The starting design is a nanobody directed at a (2Fe-2S)-binding protein from Actinomycetes, or possibly one domain of it.

Target: MAHVLRQVTEDLILIAMGGRRVLAQADCPHRGGRLLFSHVNERTLRISCPLHLSSFDIVDGKVASGPACDPLRIHAVLPEEGELP

Starting nanobody: EVQLQASGGGLVQAGGSLRLSCAASGRTSSIKAMAWFRQAPGKEREFVTAIILDIGYRSYTDSVKGRFTISRDNAKNTVYLEMNSLKPEDTAVYYCATRTPWNPRPITDEGLYDYWGQGTQVTVSS

Predicted structure:
């Protein structure tokens, strides 16, 4: 399986894995860790911030684990086919 | 509040071209994406194309790729749909739509869009 984490703007990161393509906030909602440097779990579709290990479901942004209380904000869900931003 | 005015429809022969316009007014600075949908007689409304305004990302349904182009005019809060090589199956009312809040729905899902224009009729004769 392959995944893509790509900084698209200062505020937006592309997360592409498991057939999903999501534009989300680039900074962790907990304390602003740069999600570009996250660990991803392609089986669970989760991204984990490297600072305090908050993790988020990329399908709906919900907190999966860790200290974060606020969900990851999803800016857009892109089609599964076509070019990436 | 955002108001949308779609225009530019008409009758054209197969192989012809049209350019649709969607002008936004009101609280336009909050618009994050604009899209075109269409509804043919007796069919459900379907996604045609969208643009994510802050990054210029464009998506097209397969049946219009290579024939239709979405673009924007930054100065006028307007998006355009250039339609070339038109076919009778493109006949429909074309609606423009916008989205403002964060929302985890796909950009192809009509439920993502908060504000809709009245639509403009495109008729392609064979």
């Amino acid at each position: 399986m392959a995944h893509v984490l790509r900084q698209v703007t200062e505020d937006l990161i592309l997360i592409a894995m498991g057939g999903r393509r999501v534009l989300a906030q680039a900074d962790c909602p907990h304390r602003g860790g740069r999600l570009l440097f996250s660990h991803v779990n392609e089986r669970t579709l989760r991204i984990s911030c490297p600072l305090h290990l908050s993790s988020f479901d990329i399908v709906d942004g919900k907190v999966a684990s860790g200290p974060a209380c606020d969900p990851l904000r999803i800016h857009a869900v892109l089609p599964e086919e076509g070019e990436l931003p | 509040e955002v108001q949308l005015q779609a225009s530019g429809g008409g009758l054209v022969q197969a192989g012809g071209s049209l350019r649709l316009s969607c002008a936004a007014s009101g609280r336009t600075s909050s618009i994050k994406a604009m899209a075109w949908f269409r509804q043919a007689p007796g069919k459900e409304r379907e996604f045609v194309t969208a643009i994510i305004l802050d990054i210029g990302y464009r998506s097209y349904t397969d049946s219009v790729k290579g024939r239709f182009t979405i673009s924007r005019d930054n100065a006028k809060n307007t998006v355009y749909l250039e339609m070339n090589s038109l076919k009778p199956e493109d006949t429909a009312v074309y609606y423009c739509a916008t989205r403002t809040p964060w929302n985890p729905r796909p950009i192809t899902d009509e439920g993502l869009y908060d504000y809709w224009g009245q639509g403009t009729q495109v008729t392609v004769s064979s």

Residues are numbered sequentially along each chain, not by an antibody scheme. All structures and binding effects described here are computed, not measured.

The nanobody lies along the target's Arg73–Pro79 stretch. In CDR3, Trp102 covers target Arg73, Ile74 and His75, Arg99 hydrogen-bonds to the His75 backbone, and Ile107 pairs backbone to backbone with target Val77. Lys32 of CDR1 also rests on His75. In CDR2, Ile55 meets target Val8, while Tyr57 lies against target Leu78 and Pro85 and hydrogen-bonds to the Glu83 backbone. Each variant is compared with the parent sequence, the best design up to that point.

What does Asp54→Gln/Trp102→Tyr do?

Prediction: It scores level with the parent sequence, which is kept. The longer, neutral Gln54 settles against target Leu12, which aspartate only grazed, but Tyr102 and Pro104 no longer pack against target Ile74. Gain and loss may cancel.

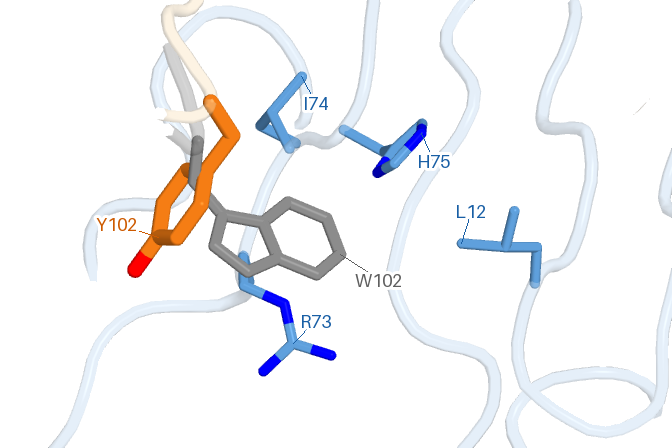
Trp102→Tyr beside target Arg73, Ile74 and His75, with the old side chain gray, the new one orange and target residues blue. Here and below, any dashes link polar atoms that lie close in one sampled model; the text follows the consensus of the predictions, so the two can differ.

How does Trp102→Phe/Pro104→Ser/Pro106→Arg fare in CDR3?

Prediction: The variant scores far below the parent sequence, and no reliable complex emerges. The prolines lay against target Ile74 and Val77, so replacing them may cost both nonpolar contact and loop rigidity.

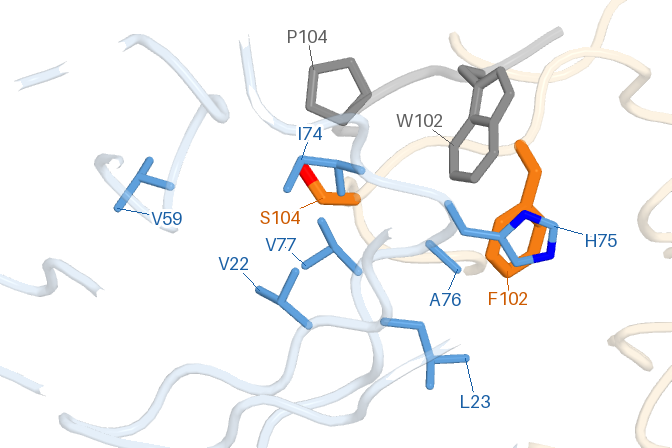
Trp102→Phe and Pro104→Ser, overlaid on the earlier pose, near target Ile74, His75 and Ala76.

What about Asp54→Gln/Arg99→Lys/Trp102→Tyr?

Prediction: This combination is predicted to boost binding and becomes the parent sequence. Lys99 keeps the hydrogen bond to the target His75 backbone, Gln54 meets target Leu12 and His75, Tyr102 covers target Arg73 through His75, and Ile52 gains target Ala76. Only Lys99 distinguishes it from the first variant, suggesting that the slimmer cation lets its neighbors seat better.

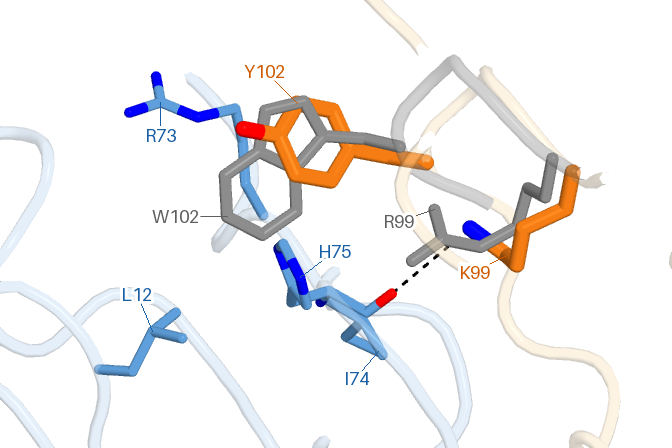
Trp102→Tyr and Arg99→Lys near target Arg73, Ile74 and His75.

What follows from Lys32→Leu in CDR1?

Prediction: Binding is predicted to diminish sharply, with no dependable pose. Lysine lay against target His75, and a shorter, branched, uncharged side chain apparently cannot take its place.

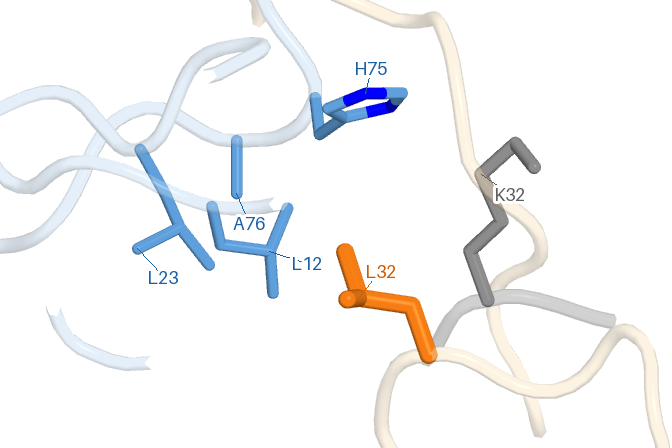
Lys32→Leu near target Leu12, Leu23 and His75.

How does CDR3 respond to Tyr102→Trp/Asn103→Trp/Arg105→Ile?

Prediction: The score falls far below the parent's, and the placement becomes uncertain. Asn103 and Arg105 only brushed target Ile74 and Val77. Since Trp102 was tolerated earlier, bulky or greasy groups at these peripheral positions are the likelier problem.

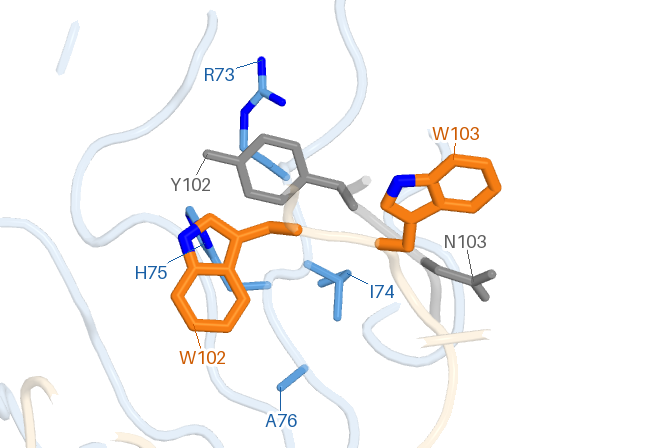
Tyr102→Trp and Asn103→Trp near target Arg73, Ile74 and His75.

What is the effect of Ile52→Thr in CDR2?

Prediction: It is predicted to diminish binding greatly and leaves no convincing complex. Isoleucine sat against target Leu23 and Ala76, a nonpolar patch where threonine's hydroxyl may find no partner.

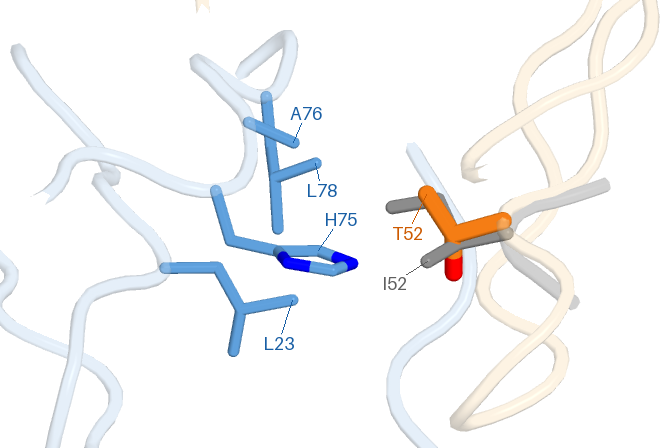
Ile52→Thr near target Leu23, Ala76 and Leu78.

Where does Lys32→Arg/Tyr57→Met/Tyr102→Phe land?

Prediction: Far below the parent sequence, without a trustworthy pose. The variant alters the packing around target His75 and removes the ring against target Leu78 and Pro85. These effects cannot be separated.

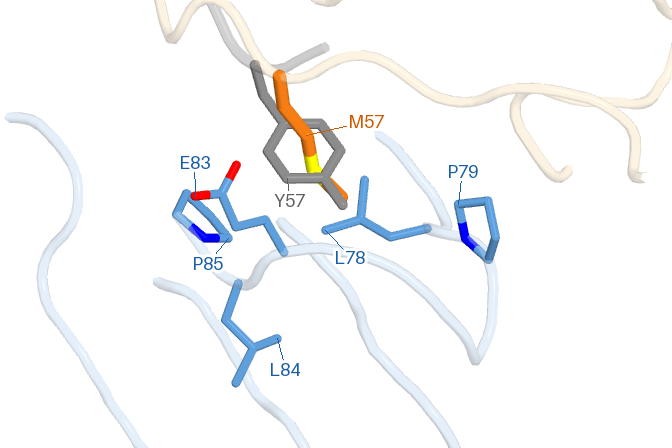
Tyr57→Met near target Leu78, Glu83 and Pro85.

What happens with Ile55→Leu/Pro104→Thr?

Prediction: The pair scores below the parent sequence. Leu55 keeps target Pro85 but loses Val8 and Leu23, suggesting that isoleucine's branching fits this patch better. Thr104 retains target Asp60 and adds Ile74, while Tyr102 slips off target His75.

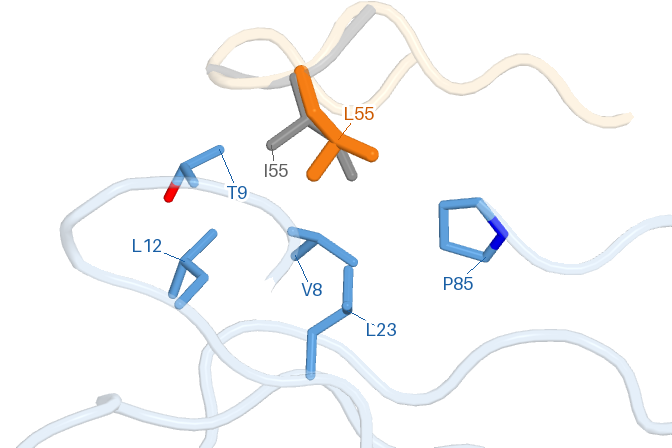
Ile55→Leu near target Val8, Leu23 and Pro85.

And Gln54→Asp/Tyr102→Leu/Arg105→Asp?

Prediction: A large drop in binding is expected, and the model finds no secure pose. Leu102 lacks the flat ring that covered target Arg73 through His75, and the added negative charges may suit this acidic target poorly.

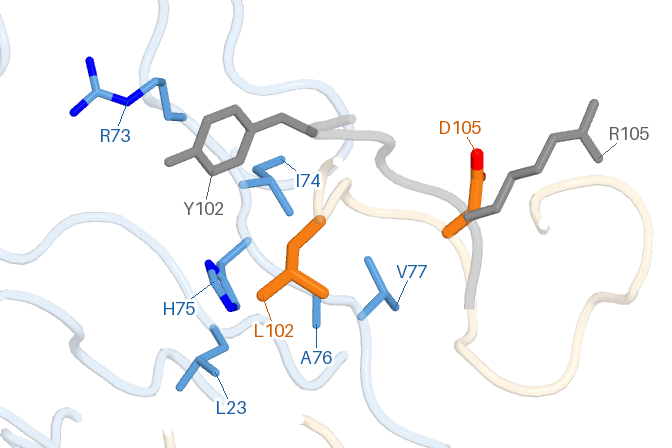
Tyr102→Leu and Arg105→Asp, overlaid on the earlier pose, near target Arg73, His75 and Val77.

What comes of Ile52→Tyr/Ser59→Val/Ile107→Ser?

Prediction: It scores well below the parent sequence, with the complex unresolved. Tyrosine may crowd target Leu23 and Ala76. Ser107 could still pair its backbone with target Val77, but offers Pro79 little nonpolar surface.

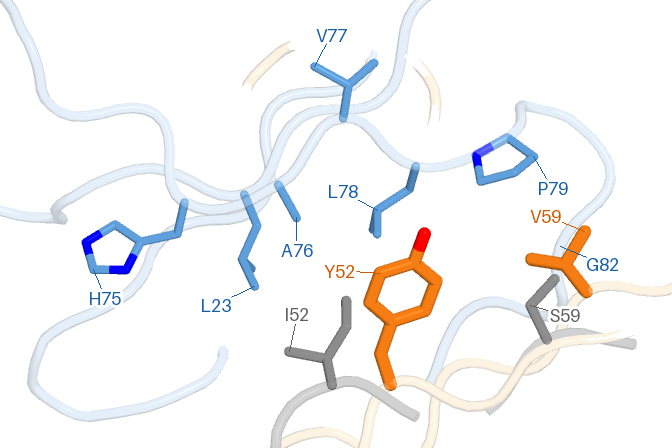
Ile52→Tyr and Ser59→Val near target Leu23, Ala76 and Pro79.

How does Tyr57→Ser/Pro104→Lys compare?

Prediction: Binding is predicted to diminish steeply, and no pose is credible. Serine is probably too small to cover target Leu78 and Pro85. Lys104 might have complemented nearby target Asp60, but any benefit is hidden.

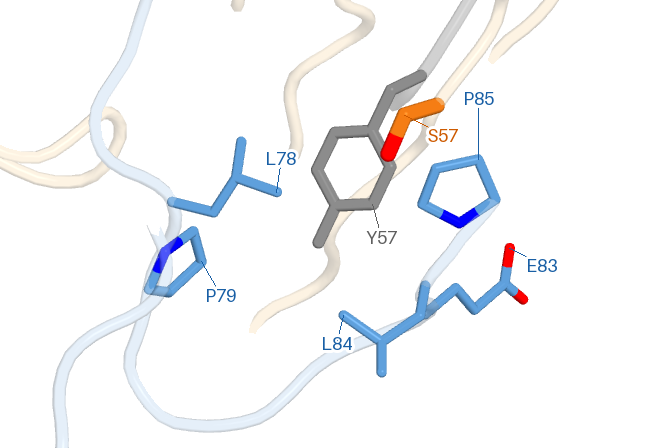
Tyr57→Ser near target Leu78, Pro79 and Pro85.

What does Tyr57→Ser/Tyr102→Asn give?

Prediction: A score far below the parent's and no settled placement. Small polar groups replace the rings against target Leu78 and Ile74, presumably stripping packing from both ends of the site.

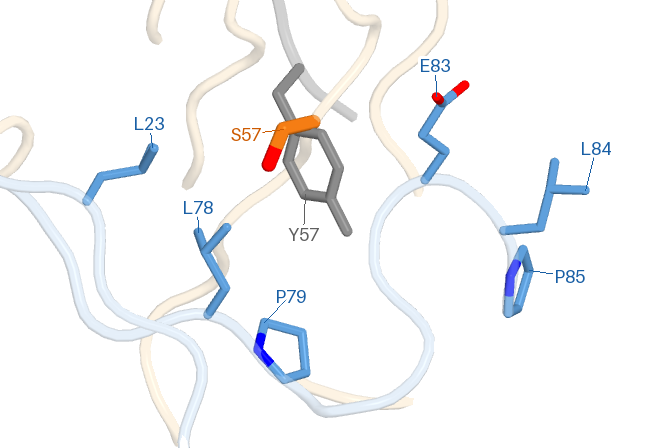
Tyr57→Ser near target Leu78, Glu83 and Pro85.

What does Pro101→Ser change in CDR3?

Prediction: This substitution is predicted to boost binding greatly, and it is carried forward. Proline made no lasting target contact and serine merely grazes target His75, so direct contact explains little. Lys99 now packs against target Ala76, hinting that a freer backbone lets the loop settle.

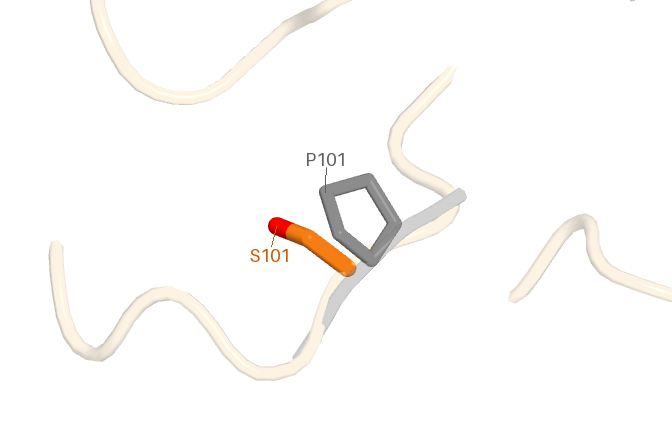
Pro101→Ser, with no target residue close enough to be drawn.

How is Tyr57→Phe/Ser59→Thr/Pro106→Arg judged?

Prediction: It scores far below the new parent sequence. Phe57 spreads over target Leu78, Pro79 and Gly82 through Leu84, but loses Pro85 and the Glu83 hydrogen bond. Thr59 and Arg106 keep their predecessors' contacts, and binder residues 103 and 105 gain backbone hydrogen bonds. However, Ile52 and Lys99 both leave target Ala76, which may matter more.

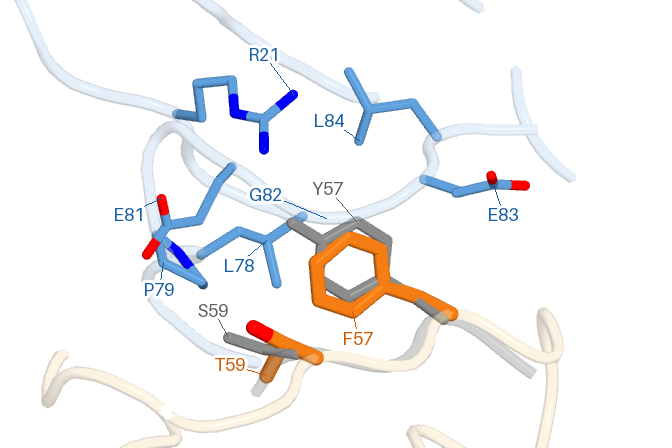
Tyr57→Phe and Ser59→Thr near target Leu78, Pro79 and Glu83.

What results from Gln54→Asp/Lys99→Leu/Tyr102→Phe?

Prediction: The trio is predicted to diminish binding strongly. In the parent, Gln54 hydrogen-bonds to target Thr9 and Asp11; Asp54 only skims Thr9, perhaps repelled by Asp11. Leu99 has no amine for the target His75 backbone and loses contact. Phe102 shifts from target Arg73 and Ile74 to Leu23 and His75, and Lys32 leaves His75.

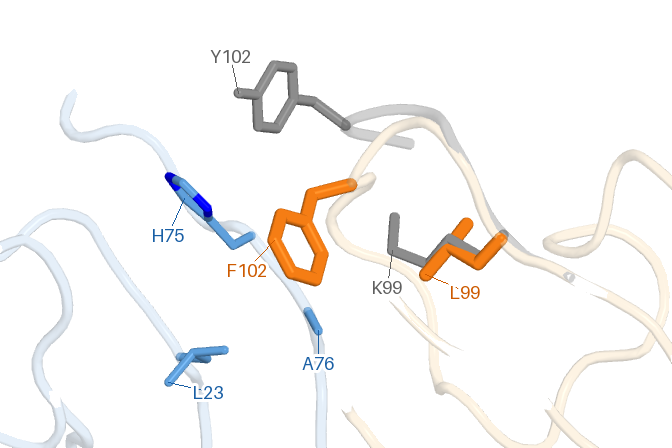
Tyr102→Phe and Lys99→Leu near target Leu23, His75 and Ala76, with the old binder overlaid on the new pose.

Where does Ile52→Val/Leu112→Ala stand?

Prediction: It scores above the parent sequence and replaces it. Val52, smaller but still nonpolar, lightly touches target Leu23, His75, Ala76 and Leu78, while position 112 has no steady target contact before or after. Tyr57 gains target Pro79 but gives up its Glu83 hydrogen bond, and Pro104 leaves target Ile74. The contacts do not clearly explain the gain, and neither substitution can be credited alone.

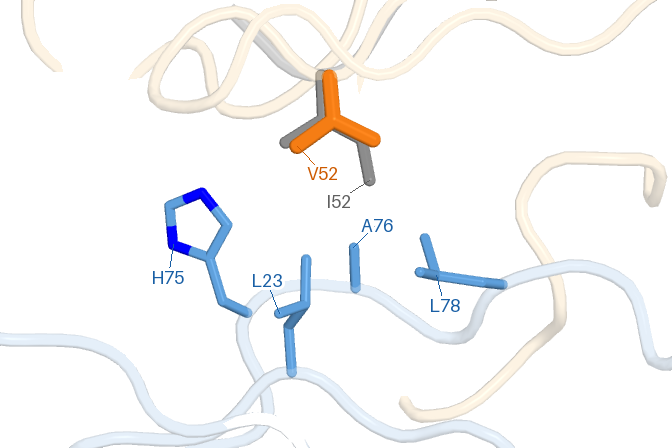
Ile52→Val among target Leu23, His75, Ala76 and Leu78.

What is expected of Lys32→Tyr/Tyr57→Phe/Pro106→Arg?

Prediction: Greatly diminished binding. Tyr32 still meets target His75, but Phe57 again abandons target Pro85, Arg106 brings its charge close to target Arg20, and Gln54 loses its hydrogen bond to target Thr9. A new salt bridge from binder Lys65 to target Glu81 apparently cannot compensate.

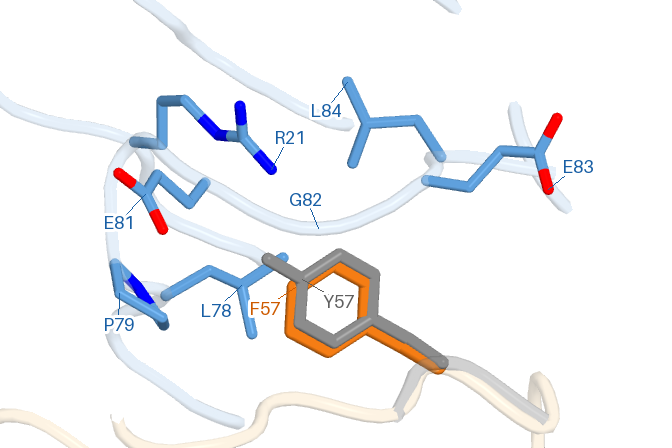
Tyr57→Phe near target Leu78, Pro79 and Leu84.

How does Pro104→Leu/Pro106→Leu turn out?

Prediction: It scores below the parent sequence. The leucines keep target Asp60 and Val77, and Leu104 adds Ile74, while Tyr102 trades target Ile74 for His75. With packing largely preserved, lost proline rigidity is a plausible cause.

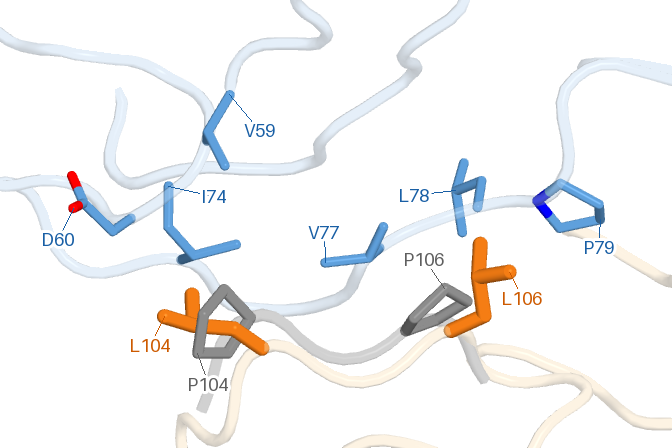
Pro104→Leu and Pro106→Leu near target Asp60, Ile74 and Val77.

The best design carries Ile52→Val/Asp54→Gln/Arg99→Lys/Pro101→Ser/Trp102→Tyr/Leu112→Ala. It scores far above the start, with a confidently predicted interface.

Final nanobody: EVQLQASGGGLVQAGGSLRLSCAASGRTSSIKAMAWFRQAPGKEREFVTAIVLQIGYRSYTDSVKGRFTISRDNAKNTVYLEMNSLKPEDTAVYYCATKTSYNPRPITDEGAYDYWGQGTQVTVSS

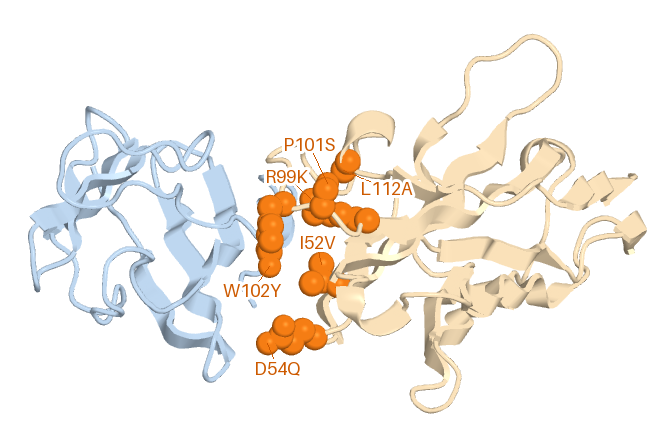
The whole final complex, with the target pale blue, the binder pale orange and side chains that differ from the start as orange spheres.

The predictions favor a binder that follows the target's Arg73–Pro79 stretch, with Tyr102 over Arg73 and Ile74, Lys32 against His75, Lys99 against Ala76, and Ile107 pairing its backbone with Val77 while packing on Pro79. In CDR3 they prefer serine to proline at 101, but prolines at 104 and 106. In CDR2 they favor a compact nonpolar residue at 52, a neutral amide at 54 for target Thr9 and Leu12, isoleucine at 55 for target Val8, Leu23 and Pro85, and tyrosine at 57 over target Leu78, Pro79 and Pro85.

The clearest things to avoid are leucine at 32 and threonine at 52, each harmful alone in the models. Replacing Tyr57, putting a nonaromatic residue at 102 or placing arginine at 106 also fares poorly, though these were tested only alongside other substitutions.